Antibody recognition of an acidic surface on a Rhodobacterales phosphatase-domain protein

The site considered here, on a phosphotyrosine protein phosphatase I domain-containing protein from Rhodobacterales, mixes carboxylates and exposed backbone groups with leucine and tryptophan side chains. A binder must repay the cost of stripping water from the polar groups while also fitting their nonpolar neighbours. All structures and binding effects described below are computational predictions, and none is measured experimentally.

The target sequence is: MRVLFICSSNLIRSPTAERHFANHPGIETLSAGIGADALRPLTAELIDWADLILTMEEGYADHVRERFADALGDTPMASLDVPDKFRRDAPELIALLEQQCAGWISGTGQQVR

The starting binder, an antibody Fv, is: VH: QVQLVQSGAEVKKPGSSVKVSCKASGGIFSSDDISWVRQAPGQGLEWMGWINARKGKINYAQKFQGRVIITADESSNTAYMELNSLKSEDTAVYYCAKQAKVITLGPTATRTYFFDIWGQGTMVTVSS VL: DIVLTQTPLSLPVSLGDQASISCRSSQSLVDSNGVNHLHWYLQKPGQSPKLLIYKASTRASGVPDRFSGSGSGTDFTLKISRVEAEDLGVYFCSQSYDRNSLTFGAGTKLELK

Predicted complex (target, then binder):
Amino acid sequence: MRVLFICSSNLIRSPTAERHFANHPGIETLSAGIGADALRPLTAELIDWADLILTMEEGYADHVRERFADALGDTPMASLDVPDKFRRDAPELIALLEQQCAGWISGTGQQVR
Amino acid sequence: QVQLVQSGAEVKKPGSSVKVSCKASGGIFSSDDISWVRQAPGQGLEWMGWINARKGKINYAQKFQGRVIITADESSNTAYMELNSLKSEDTAVYYCAKQAKVITLGPTATRTYFFDIWGQGTMVTVSS
Amino acid sequence: DIVLTQTPLSLPVSLGDQASISCRSSQSLVDSNGVNHLHWYLQKPGQSPKLLIYKASTRASGVPDRFSGSGSGTDFTLKISRVEAEDLGVYFCSQSYDRNSLTFGAGTKLELK
């Protein structure tokens, strides 16, 4: 299962999620950003690669629906509600990501929803 | 370990239709692109189209546009290919195949596709 | 459509021979990241095609190291260092550079002299 994590700059939240969940069996992860200064810009190719899209905030999901409708199609997408107030790889960020992803990614690396 | 199991051989008359099924087991079918490829006796491979059920996307080869209908049922993990207005030149083995997606990260991410898992094939014979 | 031309169409060999099969594309198959969207399949008599090599040079899982792929852009080669009886069959190259028009070469039949 291929999971794409999205935040604004692709510097903190989405790379932390990408790295943390990459070790789950049966999961492949990537991350991207929607901001003009994003380290890895979101593209149609990344959206088409993904089986599941998890955005850090609802506004990012709205951006994907608006700008990438054709690439998105019916791909499952949800917002994790992970605010931009952590440092990269912070233990409290990782704990929140695990909590918010529990309904989407099982402990065995399988899609729950 | 994903396996693709197709429906059995069919004998059809010219002008009729055929619908071939392709059931996936042991994996996630609906999230992958499933292609249909045919091979006339003693000949090469010809791509007919692909479907991604989860994304709600379908693409047909130009040659088959208007004659082929590709569908999928996510609940039964099964894809279907229907070919209409059959002619004798449609006599072939019809394969379903799963497309693997491999992404290469660089300044801009790019993807490549190849058929990593093939069904056993379904012989369709069109004769009067 | 992207045309793939395989040579030779028939390749008679003795067991233990080195074999070389060419695939030429009517247009370049390399992308902006340097990835070649060319793949090789083997179809043994009475069987479905099976993946041998993807991205021009990467062996699929379980493929012996006597198979190697090379080339870039428009010219590609599949080599078998020492032909075994299980290698007999028809070899196809395929391109996925155009996702909306996948094409195959006509095939090269590897057969005993």
């Amino acid at each position: 299962m291929r999971v794409l994590f999205i935040c604004s700059s692709n510097l903190i939240r989405s790379p932390t999620a990408e790295r943390h969940f990459a070790n789950h069996p049966g999961i492949e992860t990537l991350s991207a950003g929607i901001g003009a200064d994003a380290l890895r810009p979101l593209t149609a190719e990344l959206i088409d690669w993904a089986d599941l899209i998890l955005t850090m905030e609802e506004g990012y999901a709205d951006h994907v629906r608006e700008r990438f409708a054709d690439a998105l199609g019916d791909t499952p997408m949800a917002s994790l509600d992970v605010p931009d107030k952590f440092r990269r790889d912070a233990p409290e960020l990782i704990a929140l990501l695990e909590q918010q992803c529990a309904g989407w990614i099982s402990g065995t690396g399988q899609q729950v929803r | 370990q994903v396996q693709l199991v197709q429906s059995g051989a069919e004998v059809k008359k010219p002008g009729s239709s055929v619908k071939v099924s392709c059931k996936a087991s042991g994996g996630i079918f609906s999230s992958d692109d499933i292609s249909w490829v045919r091979q006339a006796p003693g000949q090469g491979l010809e791509w007919m189209g692909w479907i991604n059920a989860r994304k709600g996307k379908i693409n047909y080869a130009q040659k088959f546009q208007g004659r082929v209908i590709i569908t999928a049922d996510e609940s039964s993990n099964t894809a279907y290919m229907e070919l209409n207005s059959l002619k004798s030149e449609d006599t072939a083995v019809y394969y379903c195949a799963k497309q693997a997606k491999v992404i290469t990260l660089g300044p801009t991410a790019t993807r490549t596709y190849f058929f990593d898992i093939w069904g056993q094939g379904t012989m369709v014979t069109v004769s009067s | 459509d992207i045309v793939l031309t395989q040579t030779p169409l028939s390749l008679p060999v003795s067991l233990g021979d080195q074999a070389s099969i060419s695939c030429r594309s009517s247009q370049s198959l390399v992308d902006s990241n340097g990835v070649n969207h060319l793949h090789w399949y083997l179809q043994k008599p009475g069987q479905s095609p099976k993946l041998l090599i993807y991205k021009a040079s990467t062996r699929a899982s379980g493929v012996p190291d006597r198979f190697s792929g090379s080339g870039s852009g428009t010219d590609f080669t599949l080599k078998i260092s020492r032909v075994e009886a299980e290698d007999l069959g028809v070899y196809f190259c395929s391109q996925s550079y155009d996702r909306n028009s996948l094409t195959f070469g006509a095939g090269t039949k590897l057969e005993l002299k």

Numbering is sequential along each chain and follows no antibody convention. Binder residues are labelled heavy or light, and all others belong to the target. Initially, heavy CDR-H2 lies against target residues 47–50 and 70–76, while CDR-H3 covers L30, R40 and the helix bearing E45, L46, D48 and W49. Each mutant is compared with the parent sequence, meaning the best design up to that point.

1. Heavy R111, in CDR-H3, rests against E45, D48 and W49 and forms a salt bridge with D48. When the binder is modified by heavy R111S, its predicted affinity rises sharply. The serine gives up the salt bridge but hydrogen-bonds to E45, with a backbone bond as well. A long, charged side chain may cost more to accommodate here than its ion pair returns. This mutant becomes the parent sequence.

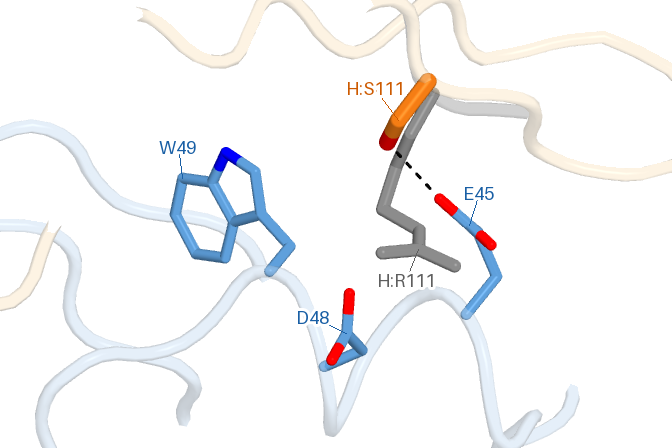
Heavy R111S beside target E45, D48 and W49, with the old side chain in gray, the new one in orange and the target residues in blue. Throughout, dashed lines are the polar contacts of just the one model drawn; only those that persist from model to model count as bonds in the text.

2. Heavy S31I, K101L and S111R replace a CDR-H1 serine hydrogen-bonded to D51, a CDR-H3 lysine touching W49 and the D48 backbone, and the serine bonded to E45. The outcome is a large predicted loss of binding. The mutant cannot be placed reliably on the target, so its contacts are unknown. Restoring the arginine probably contributes, although the other substitutions remove polar contacts too. The parent sequence stands.

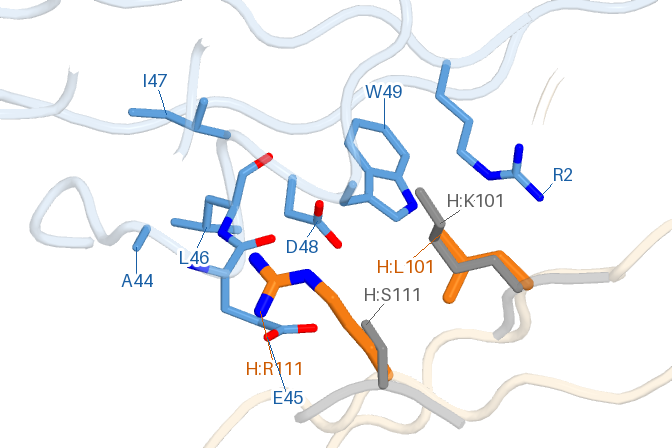
Heavy S111R and K101L, superimposed on the parent's pose, near target R2, E45, D48 and W49.

3. Heavy D32E, S111M and Y113Q alter residues that respectively pair with R2, bond to E45 and hydrogen-bond to D48. For this mutant, the computed strength of binding grows. Heavy E32 keeps the salt bridge, and heavy Q113 has no stable partner. Heavy M111 retains the backbone bond to E45 while lying against E45, D48 and W49. Covering this helix face without adding charge is a plausible benefit, though the credit cannot be divided. All three substitutions are carried forward.

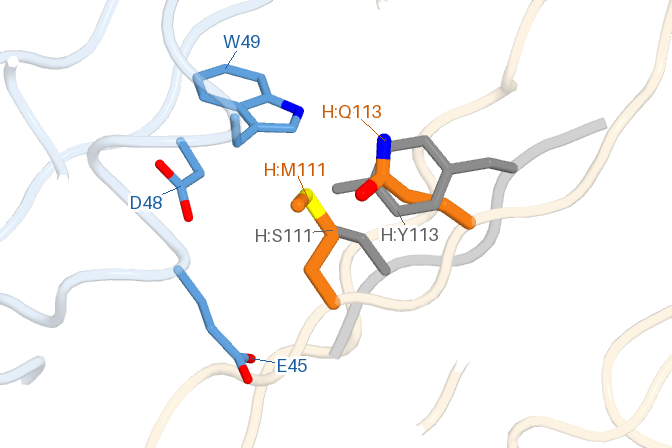
Heavy S111M and Y113Q with target E45, D48 and W49.

4. The next mutant combines heavy S31E, R54K and K101L. In the parent, heavy S31 makes a backbone bond to R2, heavy R54 in CDR-H2 contacts D51, P76 and Q111, and heavy K101 touches W49 and the D48 backbone, close to the positive R2. So altered, the binder is predicted to bind far less readily. Heavy K54 keeps most of the arginine's contacts, but heavy E31 brings a negative charge next to D51, and heavy L101 cannot bond to D48. Heavy E32 also loses R2, and the contacts of heavy K55 rearrange. Repulsion and lost polar contacts are likely contributors, and the mutant is discarded.

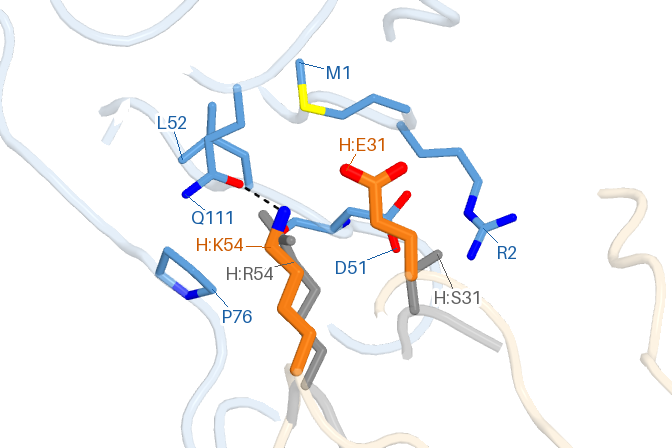
Heavy R54K and S31E near target M1, R2, D51, P76 and Q111.

5. Heavy M111R alone replaces the methionine lying against E45, D48 and W49. Under this substitution, modelled affinity goes down. The arginine only grazes these residues, and the backbone bond to E45 disappears. This isolated comparison suggests that close fit matters more here than a charge complementary to the helix. The methionine stays.

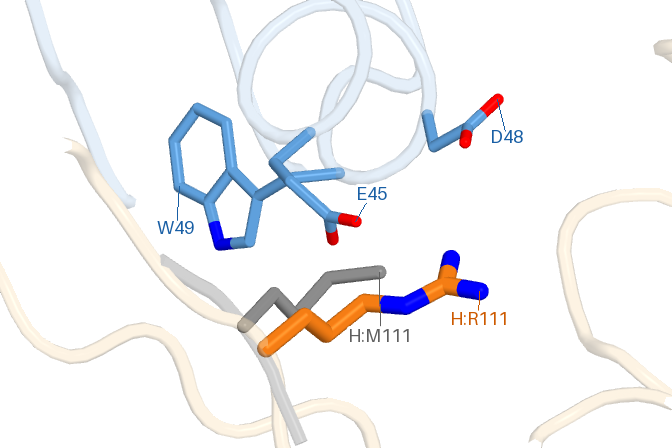
Heavy M111R beside target E45, D48 and W49.

6. Heavy K57R, K101E and M111R are introduced together. Heavy K57, in CDR-H2, pairs with D48 and bonds to the A71 backbone, heavy K101 meets the D48 backbone and W49, and heavy M111 covers the helix. Of parent and mutant, the better predicted binder is by far the parent, which is retained. No dependable binding geometry emerges for the mutant. A glutamate near D48 could be repelled, adding to the arginine's penalty at heavy 111, and the effect of K57R cannot be separated out.

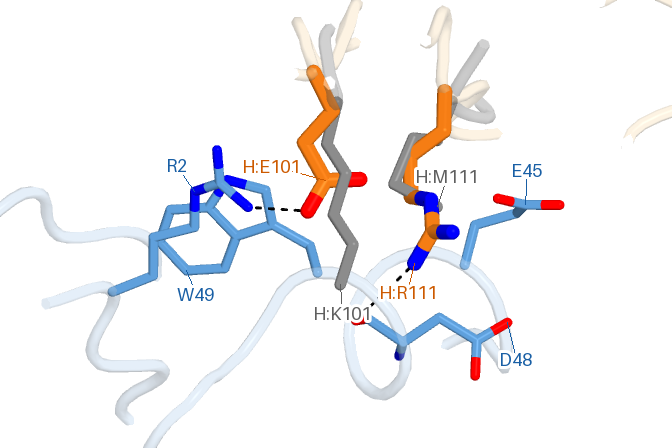
Heavy M111R and K101E with target R2, E45, D48 and W49.

7. Heavy K57D reverses the charge of the lysine linking D48 to the A71 backbone. With this modification, predicted affinity falls steeply. The aspartate finds no lasting contact, while heavy R54 loses D51 and heavy K55 loses its bond to T75. A carboxylate and a backbone carbonyl both call for a hydrogen-bond donor, which aspartate cannot supply, and the disturbance appears to spread along the loop. The parent sequence is kept.

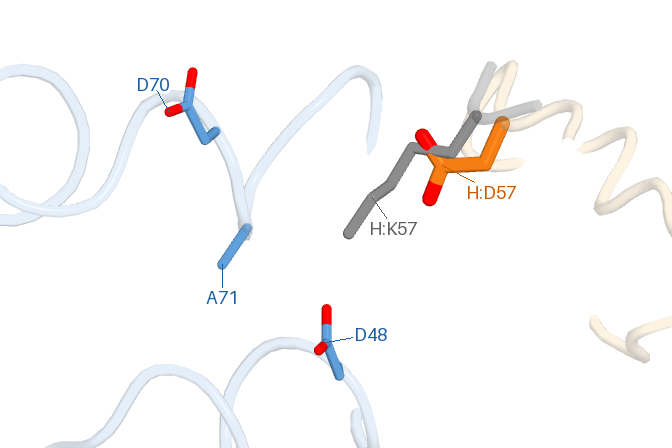
Heavy K57D near target D48, D70 and A71.

8. Heavy S31F, G56Q and M111R change the serine bonded to R2, a CDR-H2 glycine at the edge of D74, and the methionine on the helix. The outcome is a computed loss of binding. Yet heavy F31 adds packing on D51, heavy Q56 rests on D74, and heavy R111 forms salt bridges with E45 and D48. These gains apparently fail to offset the loss of the backbone bond to E45 and of the contacts of heavy R54 with D51 and Q111. None of the substitutions is adopted.

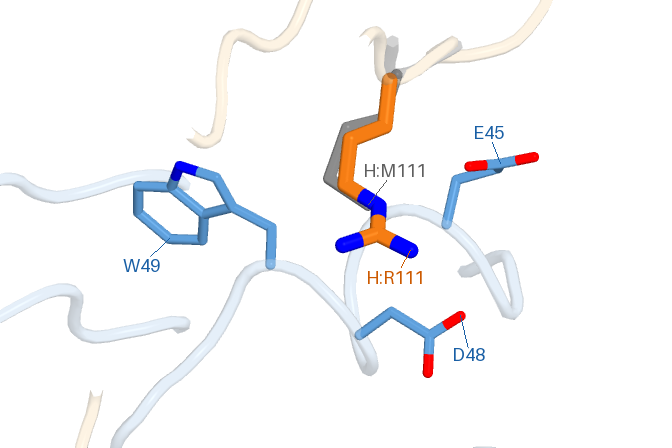
Heavy M111R with target E45, D48 and W49.

9. Heavy T108V and T110S, at CDR-H3 threonines that only brush T43 and E45 respectively, accompany M111R at the methionine covering the helix. For this mutant, the expected strength of binding shrinks. Heavy V108 remains peripheral, heavy S110 has no steady contact, and heavy R111 scarcely reaches E45 and D48, although light R99 in CDR-L3 gains a salt bridge with E45. The arginine could account for the decline, as in mutant 5. The parent is unchanged.

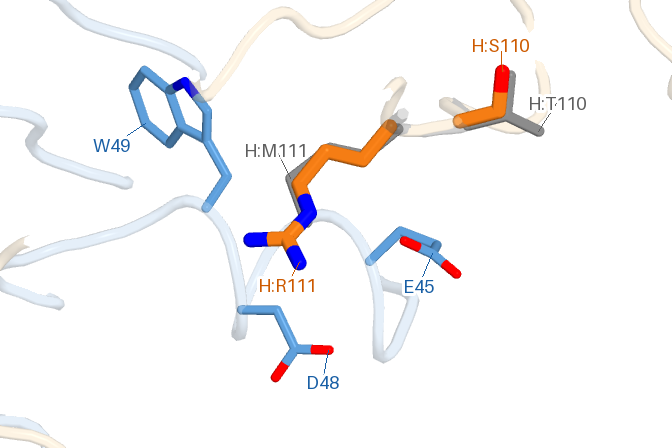
Heavy M111R and T110S beside target E45, D48 and W49.

10. Heavy S31T, R54G and L105M affect the serine bonded to R2, the arginine spanning D51, P76 and Q111, and a CDR-H3 leucine lying on L30 and R40. The binder is predicted to bind about as before. Heavy G54 gives up nearly all the arginine's contacts, while heavy T31 adds D51 and heavy M105 adds L46. Either the arginine is dispensable or the added packing compensates for it. The parent sequence remains in place.

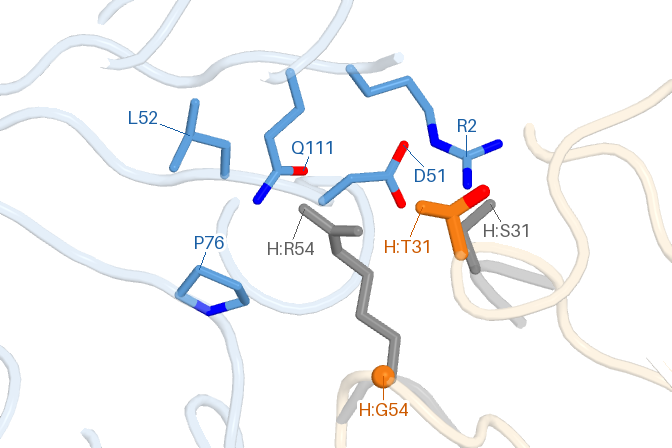
Heavy R54G and S31T near target R2, D51, P76 and Q111.

11. Heavy K101R and M111L, at residues that both touch D48 and W49, are combined with light R99N, at an arginine now barely reaching D48. Under these substitutions, predicted affinity holds steady. Heavy L111 reproduces the methionine's contacts, heavy R101 pairs with D51 but stays near R2, and light N99 leaves the interface. Leucine thus seems a workable uncharged alternative at heavy 111, but the mutant is not taken forward.

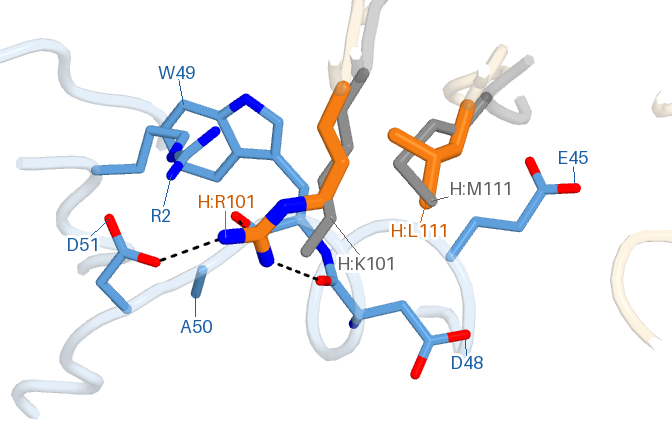
Heavy K101R and M111L with target R2, E45, D48, W49 and D51.

12. Heavy P107A replaces a CDR-H3 proline that makes only glancing contact with P41. Of parent and mutant, neither is clearly the better binder in the model. The alanine is equally marginal, suggesting that the proline ring matters little for either contact or loop shape. The parent is retained.

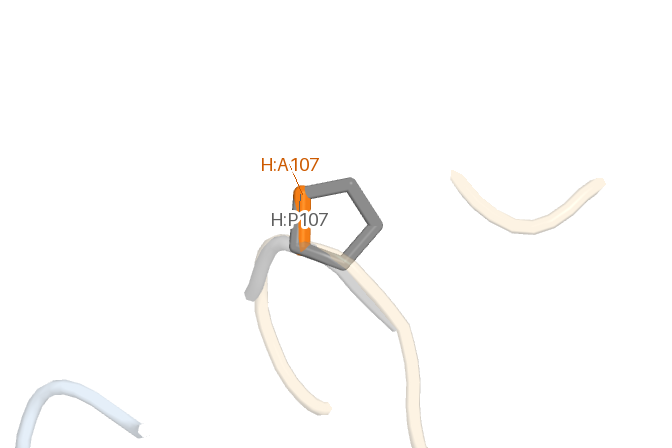
Heavy P107A, with no target residue near enough to be drawn.

13. Heavy R54Y, K57R and I103L replace the arginine on D51, P76 and Q111, the lysine linking D48 and A71, and a CDR-H3 isoleucine on L30, L46 and W49. Through these substitutions, predicted affinity rises. Heavy Y54 keeps D51 and P76 but loses Q111. Heavy R57 preserves the D48 salt bridge, bonds to the D70 backbone and lies against A71, while heavy L103 settles on E45 and W49. Heavy K101 now pairs with D48 and no longer crowds R2, although heavy E32 loses its salt bridge. Better charge placement may explain the gain, but no substitution is isolated. This becomes the parent sequence.

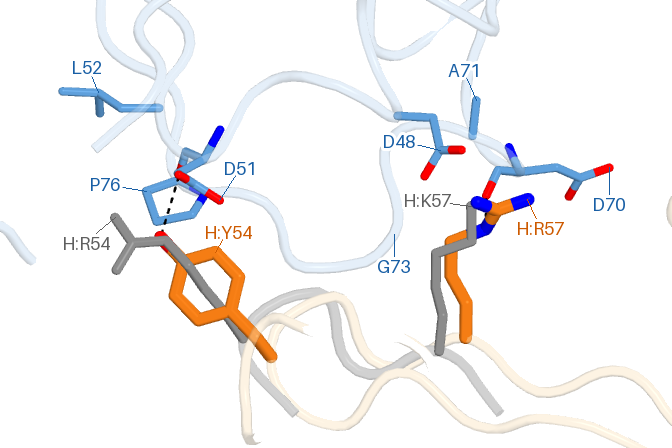
Heavy R54Y and K57R near target D48, D51, D70, A71 and P76.

14. Heavy I58T, K101R and L103I change a CDR-H2 residue with no regular target contact, the lysine paired with D48, and the leucine on E45 and W49. The outcome is a large modelled loss of binding. Heavy T58 stays out of contact, and heavy I103 returns to L30, L46 and W49. Heavy R101 bonds to the D48 backbone but lacks the salt bridge and approaches R2. Since this arginine is tolerated in mutant 11, any penalty probably depends on its surroundings. The mutant is set aside.

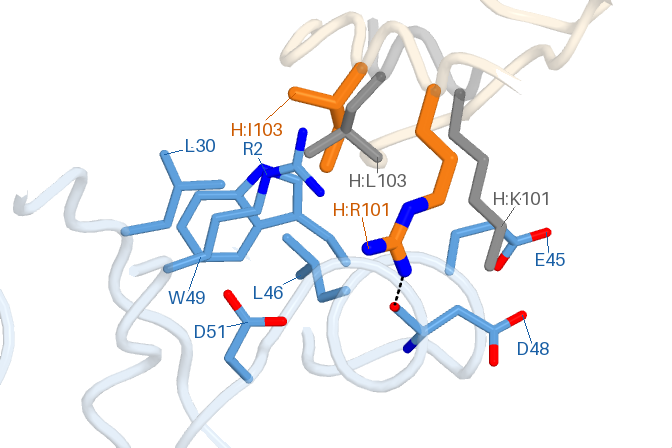
Heavy L103I and K101R with target R2, L30, E45, L46, D48 and W49.

The best design overall is mutant 13, which is predicted to bind far better than the start, with a confidently modelled interface. It carries heavy D32E, R54Y, K57R, I103L, R111M and Y113Q.

Its sequence is: VH: QVQLVQSGAEVKKPGSSVKVSCKASGGIFSSEDISWVRQAPGQGLEWMGWINAYKGRINYAQKFQGRVIITADESSNTAYMELNSLKSEDTAVYYCAKQAKVLTLGPTATMTQFFDIWGQGTMVTVSS VL: DIVLTQTPLSLPVSLGDQASISCRSSQSLVDSNGVNHLHWYLQKPGQSPKLLIYKASTRASGVPDRFSGSGSGTDFTLKISRVEAEDLGVYFCSQSYDRNSLTFGAGTKLELK

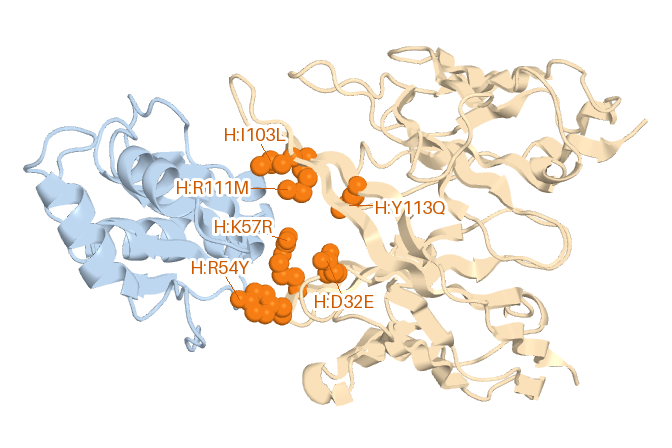
The final complex, with the target in pale blue, the binder in pale orange and the side chains that differ from the start as orange spheres.

The predictions favor positive charge placed selectively around D48, which pairs with heavy R57, heavy K101 and light R99, although the last seems less important. Heavy K55, never varied, bonds to T75 and the backbones of I47, D48, A50 and D74. The neighbouring surface appears to prefer uncharged packing: methionine or perhaps leucine at heavy 111 and leucine at heavy 103 over E45 and W49, heavy L105 on L30 and R40, and heavy A109 on L46. Tyrosine suits heavy 54, against D51 and P76, whereas heavy 107 tolerates alanine in place of proline. The clearest choices to avoid are aspartate at heavy 57 and arginine at heavy 111, even where the latter makes salt bridges. On the weaker evidence of combined substitutions, the predictions also disfavor leucine or glutamate at heavy 101 and glutamate at heavy 31, beside D51.